# Editing a minibinder against a DUF1330 protein

The surface this binder covers has two parts: a helical stretch that mixes phenylalanines with charged side chains, and a neighboring set of largely hydrophobic strands. It belongs to a DUF1330 domain-containing protein from Alphaproteobacteria. The 88-residue minibinder meets it mainly with its first helix, helped by its second.

Target sequence: MPAYMISHVTVTNKEKFDSYFDKTRAVGAKYGAKPVAIGAQPKMLNGESDGHQMVVVAEFESMEALDTWHNSDEYQALVPLREEGSIQHMVAYEARPLPQAQ

Starting binder: NKISRQEVMVMYYFIKWIVLDVVDEHGGDEELSERVIRALDEAYEEIIELGEGLTEEEAEEIFREAAKSVLDEEIAEEGIREYLRRFR

Computed backbone of the complex, before any changes:
């Protein structure tokens, strides 16, 4: 069952966030992360905005793989850069497969 | 239909993700990765200096060609074809 890491991001220091982005991409790939989407310019369809400017979505083979990545020494070493360069609301969802429509 | 600064920033991260994956998959090293990042950084600054005077397509072309000109010098043709395929 795949799992999705969804992060809503505000970049507060571009140099620090760029370093985080470049390094976390490589670390994520080692743990099987696959990019799904990067989006900008949130359009509120209902509810109040959280103020974030960007969304990043990555897919993992399972919640176990996502947990292994997130808890790894390699990723955790990047957390200072994440915090110095951005404000992020990061959430993970395990997705139950839906029947395919024809 | 001019691209906003936030849209430029996201386009920059989008193409950077694609290019660095291609570099890794096609025998590139950290030095090549740094050269590609520098080319994209220069393209980003060029687009920002033009302000909101560009369309999305114009900004995309600037980024695409900046990365491609580095890749053309350094990786095999198969990697360049994969890069172009993923950009679409």
């Amino acid at each position: 069952m795949p799992a999705y890491m969804i992060s809503h991001v505000t970049v507060t220091n571009k140099e620090k966030f760029d370093s985080y982005f470049d390094k976390t991409r490589a670390v994520g790939a080692k743990y099987g992360a696959k990019p799904v989407a990067i989006g900008a310019q949130p359009k509120m369809l209902n509810g109040e905005s959280d103020g974030h400017q960007m969304v990043v979505v990555a897919e993992f083979e399972s919640m176990e793989a996502l947990d292994t990545w997130h808890n790894s020494d390699e990723y955790q070493a990047l957390v200072p850069l994440r915090e110095e360069g951005s404000i992020q609301h990061m959430v993970a969802y395990e997705a139950r497969p839906l029947p395919q429509a024809q | 239909n001019k691209i906003s600064r936030q849209e430029v920033m996201v386009m920059y991260y989008f193409i950077k993700w694609i290019v660095l994956d291609v570099v890794d998959e096609h025998g590139g090293d950290e030095e090549l990765s740094e050269r590609v990042i520098r080319a994209l950084d220069e393209a980003y600054e060029e687009i920002i200096e033009l302000g909101e005077g560009l369309t999305e397509e114009e900004a995309e072309e600037i980024f695409r060609e900046a990365a491609k000109s580095v890749l053309d010098e350094e990786i095999a043709e198969e990697g360049i074809r994969e890069y172009l395929r993923r950009f679409r």

Every structure here, and every gain, loss or tie, is computed rather than measured. Each variant is built on the best design so far and compared with it.

## Y13→K/L20→I/D24→G

Once Y13→K/L20→I/D24→G is made, the binder is predicted to grip the target far more loosely than the starting design does. Originally, binder Y13 lies against target F17, F21 and M54 and hydrogen-bonds to target D18, while binder L20 and D24 both engage target R25. The variant has no reliable modelled placement, so its contacts are unknown. Burying a lysine, losing a salt bridge and loosening the helix with glycine could all contribute.

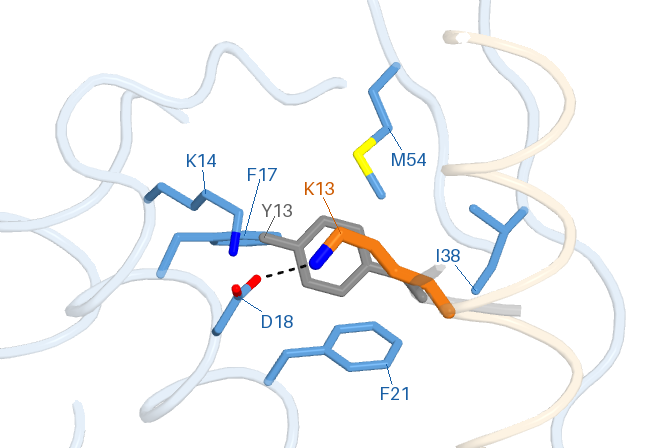
Y13→K near target F17, D18, F21 and M54, with the old side chain gray, the new one orange and target residues blue. Dashes in these pictures mark polar contacts in a single prediction; a bond that most other predictions lack is treated as absent in the text.

## Q6→N/W17→M/I37→K

With Q6→N/W17→M/I37→K, predicted binding is essentially unchanged. Binder W17 spans target F21, R25, P35, I38 and V56, whereas methionine reaches only P35. Meanwhile, binder K37 adds a salt bridge to target D22, and binder position 6 shifts from target Q41 to Q53. The new charge pair may offset the lost packing, so the tie does not show that tryptophan is dispensable.

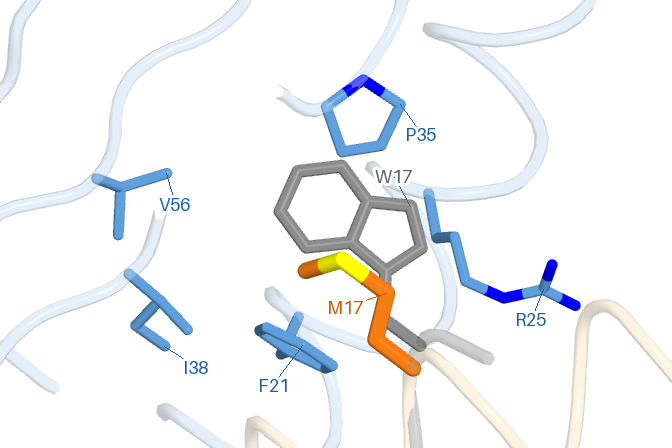
W17→M beside target F21, R25, P35, I38 and V56.

## E7→K/V10→S/D21→Q

It would seem that E7→K/V10→S/D21→Q leaves predicted affinity higher. Binder K7 rests on target Q41, as the glutamate did. The smaller binder S10 keeps target G39, A40 and M54 but lets go of I38, and binder Q21 hydrogen-bonds to target R25 in place of a salt bridge. Binder Q6 also picks up target Q53. A smaller side chain may let the helix settle against the strand, though no edit can be credited alone. All three carry forward.

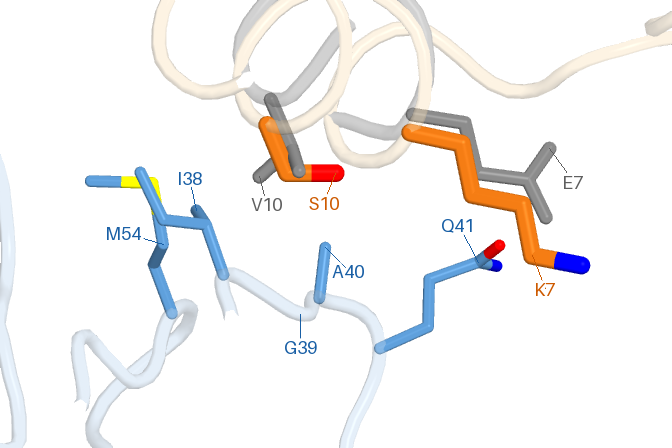
V10→S and E7→K along target I38, G39, A40, Q41 and M54.

## Q6→L/K7→E

The Q6→L/K7→E mutant looks like an improvement in the predictions. Binder L6 keeps target Q41 and Q53 as neighbors, and the restored binder E7 still touches Q41. The contacts change elsewhere: binder F14 gains target V36 and A37, and binder Q21 gains target P35. Binder K16 stops packing against target D22, and binder D41 moves away from the like charge of target D18. Leucine favors helices and may help seat this one along the strand. This pair joins the best design so far.

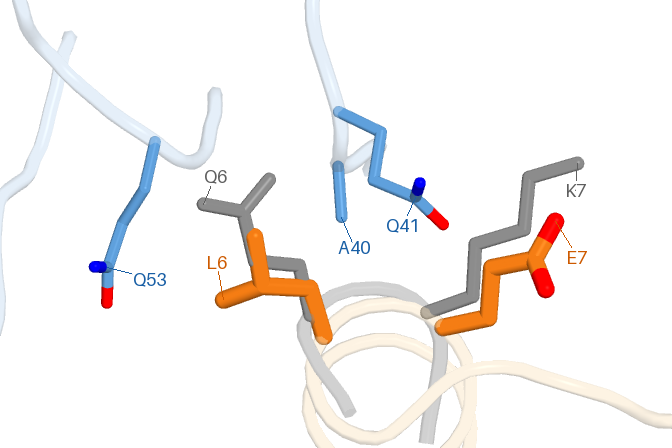
Q6→L and K7→E next to target A40, Q41 and Q53.

## S10→V/Q21→Y/D41→Y

Under S10→V/Q21→Y/D41→Y, the modelled interface becomes neither stronger nor weaker. Binder V10 touches target I38, A40 and M54 instead of G39, and binder Y21 adds target K34 to P35. Binder Y41 removes a negative charge near target D22 but only grazes target K14 and D18. Binder S4 and E7 both lose target Q41, which may cancel the added packing. These edits are left behind.

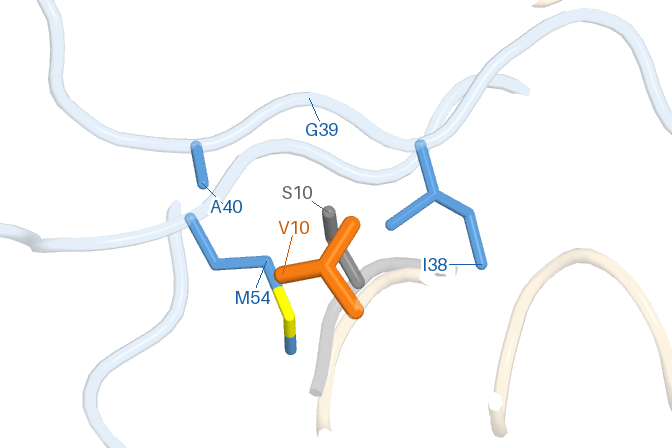
S10→V facing target I38, G39, A40 and M54.

## D41→N

For D41→N, predicted binding improves on the best design so far. The binder's aspartate sat close to another negative charge, target D22. Asparagine is similar in size but neutral, and it hydrogen-bonds to target K14, while binder K16 regains its packing on target D22. The gain belongs to this lone edit, probably because it trades repulsion for a polar contact. N41 stays in the binder.

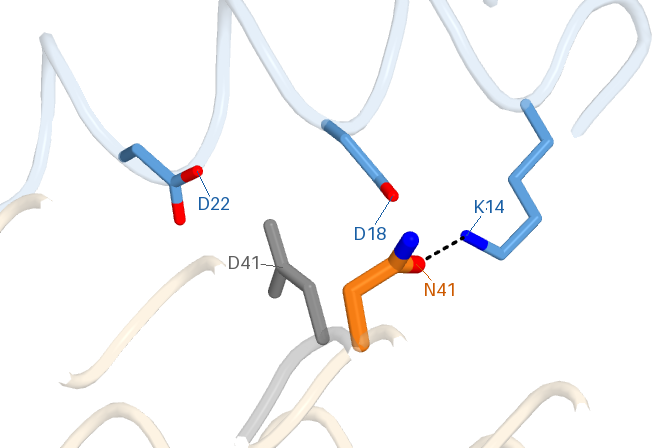
D41→N near target K14, D18 and D22.

## Y13→F/I18→F/Q21→D

Once Y13→F/I18→F/Q21→D is made, the binder is expected to hold the target much more loosely. Binder F13 stays among target F17, D18 and F21, but has no hydroxyl to bond with D18 and no longer reaches target M54. Binder I18 and Q21 both lay against target P35; now F18 hardly meets it and D21 turns to target R25. New salt bridges, there and between binder K16 and target D18, apparently cannot make up for the poorer fit.

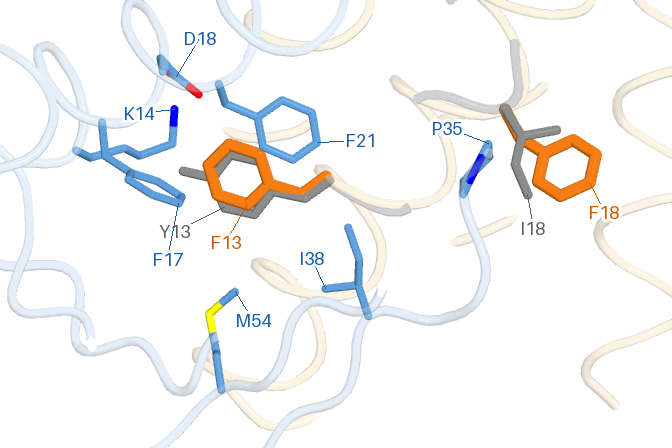
Y13→F and I18→F with target F17, D18, F21, P35 and M54.

## Q21→V/I37→H

It would seem that Q21→V/I37→H leaves computed affinity where it was. Binder V21 covers target P35, as glutamine did. Binder H37 replaces packing against target D22 with a hydrogen bond and also touches target D18. Both positions appear to have some latitude, but neither edit is kept.

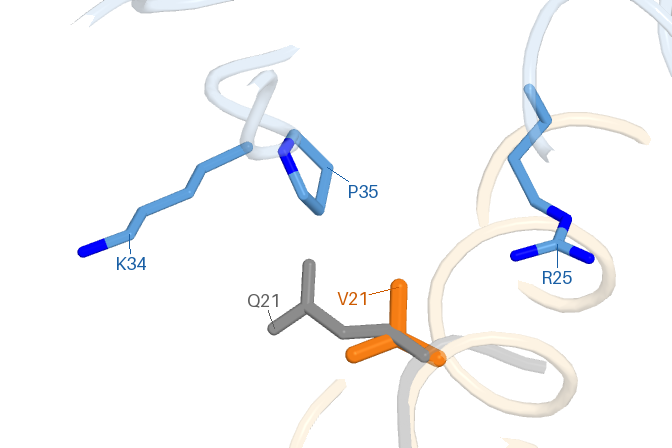
Q21→V beside target R25, K34 and P35.

## D24→W

The D24→W mutant looks like a step backward for predicted binding. Binder D24 forms a salt bridge with target R25, while tryptophan merely brushes target A29. A large ring with little to lie against is probably a poor exchange for a matched charge.

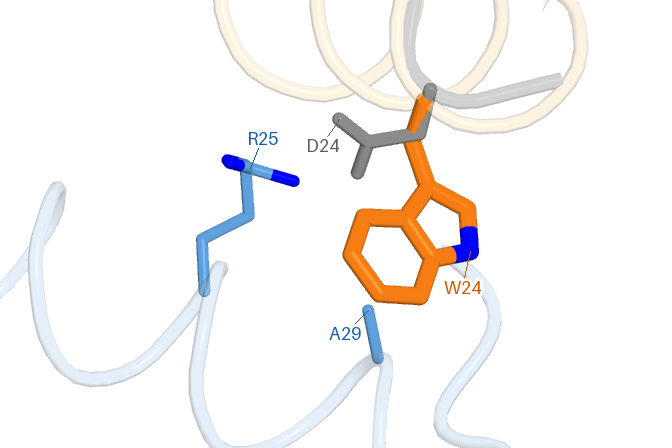
D24→W near target R25 and A29.

## I18→M/L20→E

Under I18→M/L20→E, the interface is predicted to become much weaker. Binder M18 still touches target P35, and binder E20 keeps leucine's contact with target R25 while adding a salt bridge. The contacts alone do not explain the drop. Perhaps leucine suits the hydrocarbon stem of arginine better, or flexible methionine fits less snugly than isoleucine.

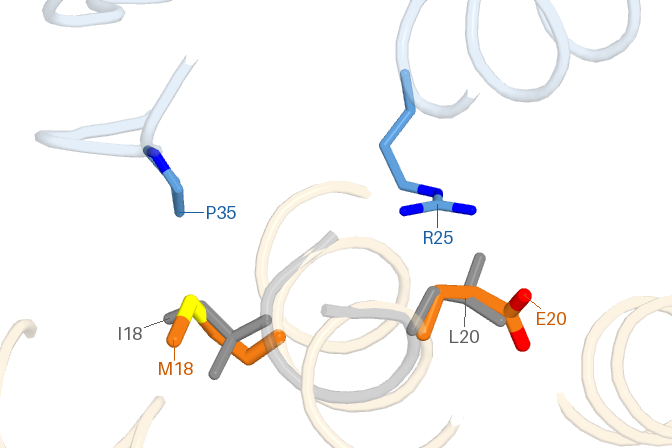
L20→E and I18→M against target R25 and P35.

## F14→V/W17→I

Once F14→V/W17→I is made, the modelled grip is far looser. Binder F14 covered target V36, A37 and I38, but valine retains only I38. Binder I17 keeps target F21 and P35, giving up the tryptophan's reach to R25, I38, V56 and A58. Binder I18 and Q21 also lose target P35. These shorter, branched side chains probably leave the hydrophobic center underfilled.

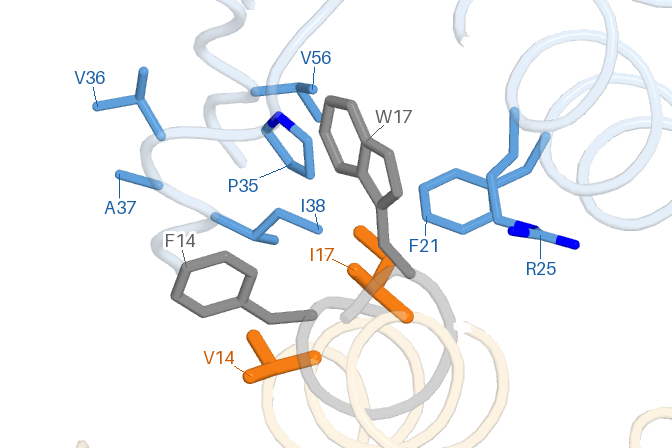
W17→I and F14→V over target F21, P35, V36, A37, I38 and V56.

## M9→V/L20→D

With M9→V/L20→D, predicted binding deteriorates sharply. Binder M9 reaches target V11 and M54, whereas valine scarcely touches M54. Binder D20 remains against target R25 and adds a salt bridge, but binder F14, K16 and I18 lose packing elsewhere. This is another large loss with an acid at binder position 20, although each came with a second edit that could be responsible.

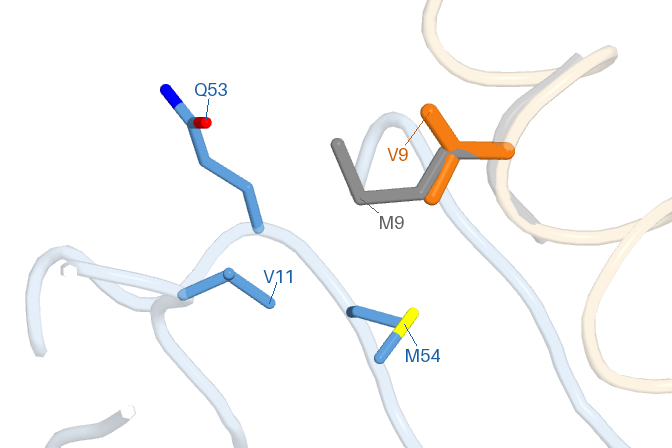
M9→V near target V11, Q53 and M54.

## F14→I

It would seem that F14→I leaves predicted affinity lower. Isoleucine holds on to target I38 but misses V36 and A37, and binder S10 loses target I38 and G39. Binder F87 gains target V36, evidently without making up the difference. Hydrophobicity alone seems insufficient here: the flat ring covers more of the strand.

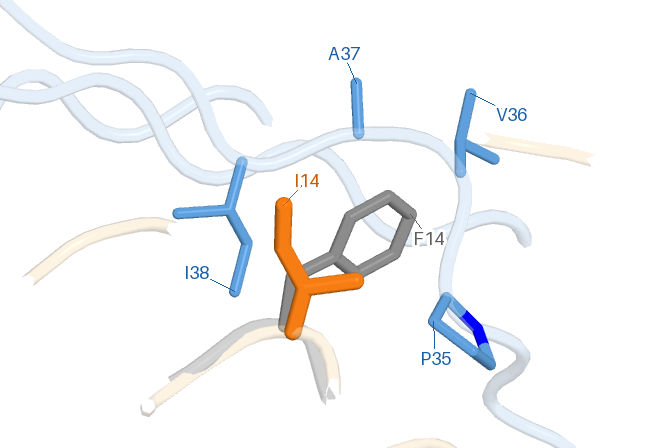
F14→I along target P35, V36, A37 and I38.

## K16→A/D24→N

The K16→A/D24→N mutant looks like a big step backward in the predictions. Binder K16 lay across target F21 and paired with target D22, while binder D24 paired with target R25. Neither replacement can form a salt bridge, and the variant's position on the target is too uncertain to read contacts from. The two charges may jointly anchor the binder to the target's helix.

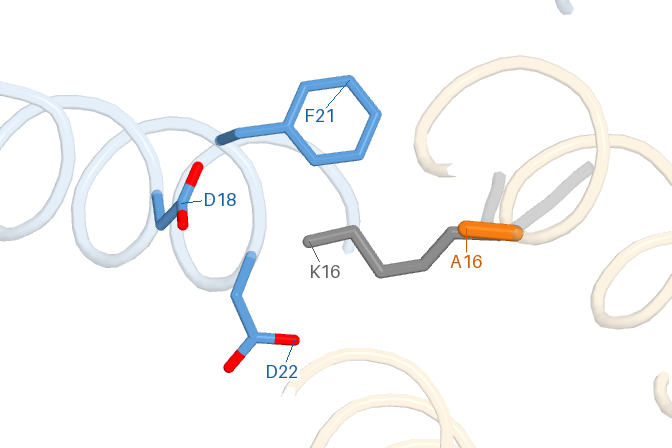
K16→A next to target D18, F21 and D22.

## S4→T/Y12→K/I37→T

Under S4→T/Y12→K/I37→T, the computed interface becomes far weaker. Binder T4 preserves the hydrogen bond to target Q41, and binder K12 turns tyrosine's hydrogen bond with target D18 into a salt bridge. However, binder T37 nearly loses target D22, binder N41 no longer bonds to target K14, and binder S10 leaves target I38 and G39. Such scattered losses suggest a shift in how the binder sits.

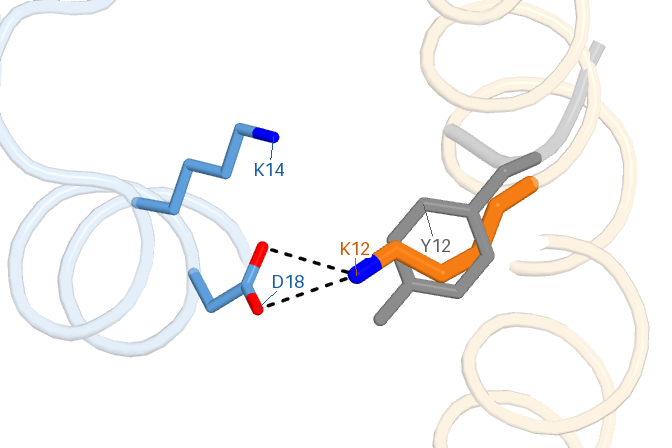
Y12→K near target K14 and D18.

## Y12→D/E45→R

Once Y12→D/E45→R is made, the binder is predicted to grip much less tightly. Binder D12 puts a negative charge beside target D18, where tyrosine offered a hydrogen bond. Binder E45 only skimmed target K14, and arginine finds no stable partner. Binder S10 and K16 also lose packing. Repulsion is plausible, but the lysine variant fared badly too, so losing the tyrosine itself may matter.

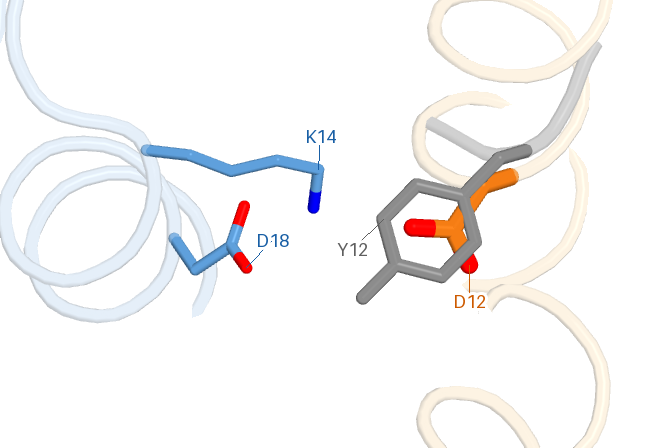
Y12→D beside target K14 and D18.

## S10→I

For S10→I, predicted binding falls steeply. Isoleucine touches more of the target than serine, adding A40 and M54 to I38 and G39. Yet binder L6 loses target Q53, binder E7 loses target Q41, and binder Y13 loses target M54. The larger side chain probably props the helix away from the surface. Valine was tolerated alongside other edits, so the size limit may fall between the two.

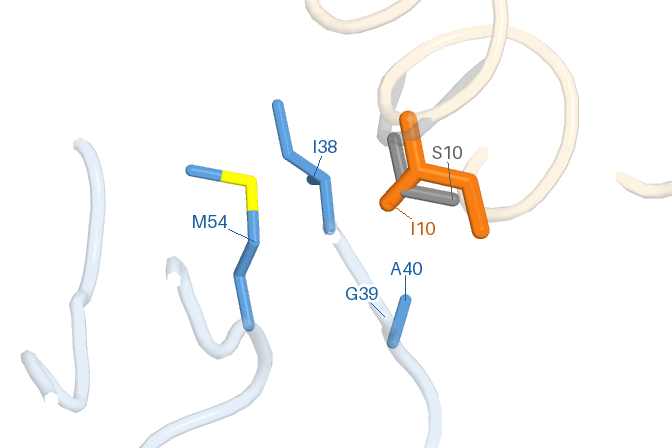
S10→I facing target I38, G39, A40 and M54.

## W17→F

It would seem that W17→F leaves predicted affinity far lower. Phenylalanine keeps target F21, R25 and P35 but falls short of I38, V56 and A58, and binder Y13 gaining target I38 does not compensate. Tryptophan's double ring appears to bridge the target's helix and strands. The earlier methionine variant tied despite losing packing, but it had other edits and an earlier background.

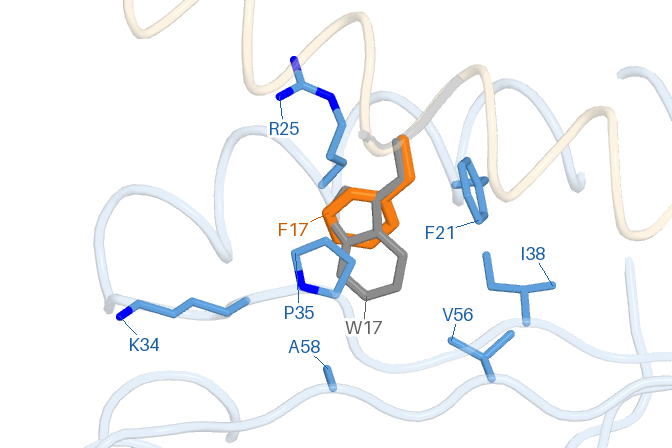
W17→F among target F21, R25, P35, I38, V56 and A58.

## What this target wants from a binder

The best design overall is the D41→N variant, which differs from the start by Q6→L/V10→S/D21→Q/D41→N. It is predicted to bind far better than the starting design, with a confidently modelled interface.

Final binder: NKISRLEVMSMYYFIKWIVLQVVDEHGGDEELSERVIRALNEAYEEIIELGEGLTEEEAEEIFREAAKSVLDEEIAEEGIREYLRRFR

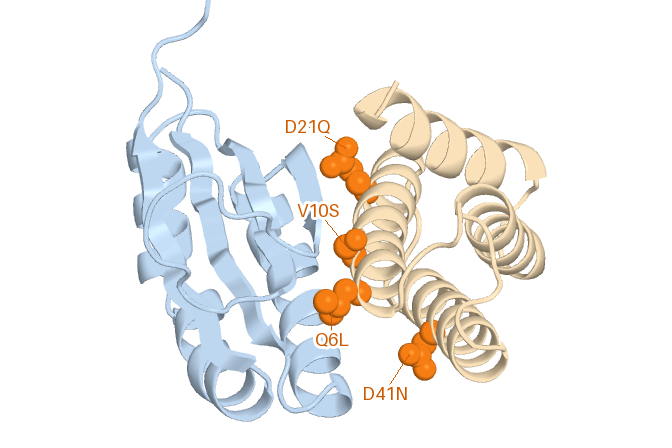
The whole final complex, with the target pale blue, the binder pale orange and side chains that differ from the start as orange spheres.

The predictions favor an aromatic center on the binder's first helix: W17 reaching from target F21 to V56 and A58, and F14 covering target V36 to I38. Grouped edits also support binder Y13, whose ring meets target F17 and F21 while its hydroxyl bonds to D18. Around that center, the favored design has hydrophobic binder L6, M9, I18 and L20, and a small side chain at position 10 opposite target G39.

Along the target's helix, the predictions favor binder D24 paired with target R25 and, less directly, binder K16 with target D22 and binder Y12 with target D18. Binder position 41 does better with a neutral amide that can reach target K14, while positions 21 and 37 allow some variety.

The changes to avoid, by these predictions, are shrinking the central aromatics, crowding binder position 10, and placing acids beside target D18 or D22. An extra salt bridge is no guarantee of a gain, as several variants that add one are predicted to bind far worse.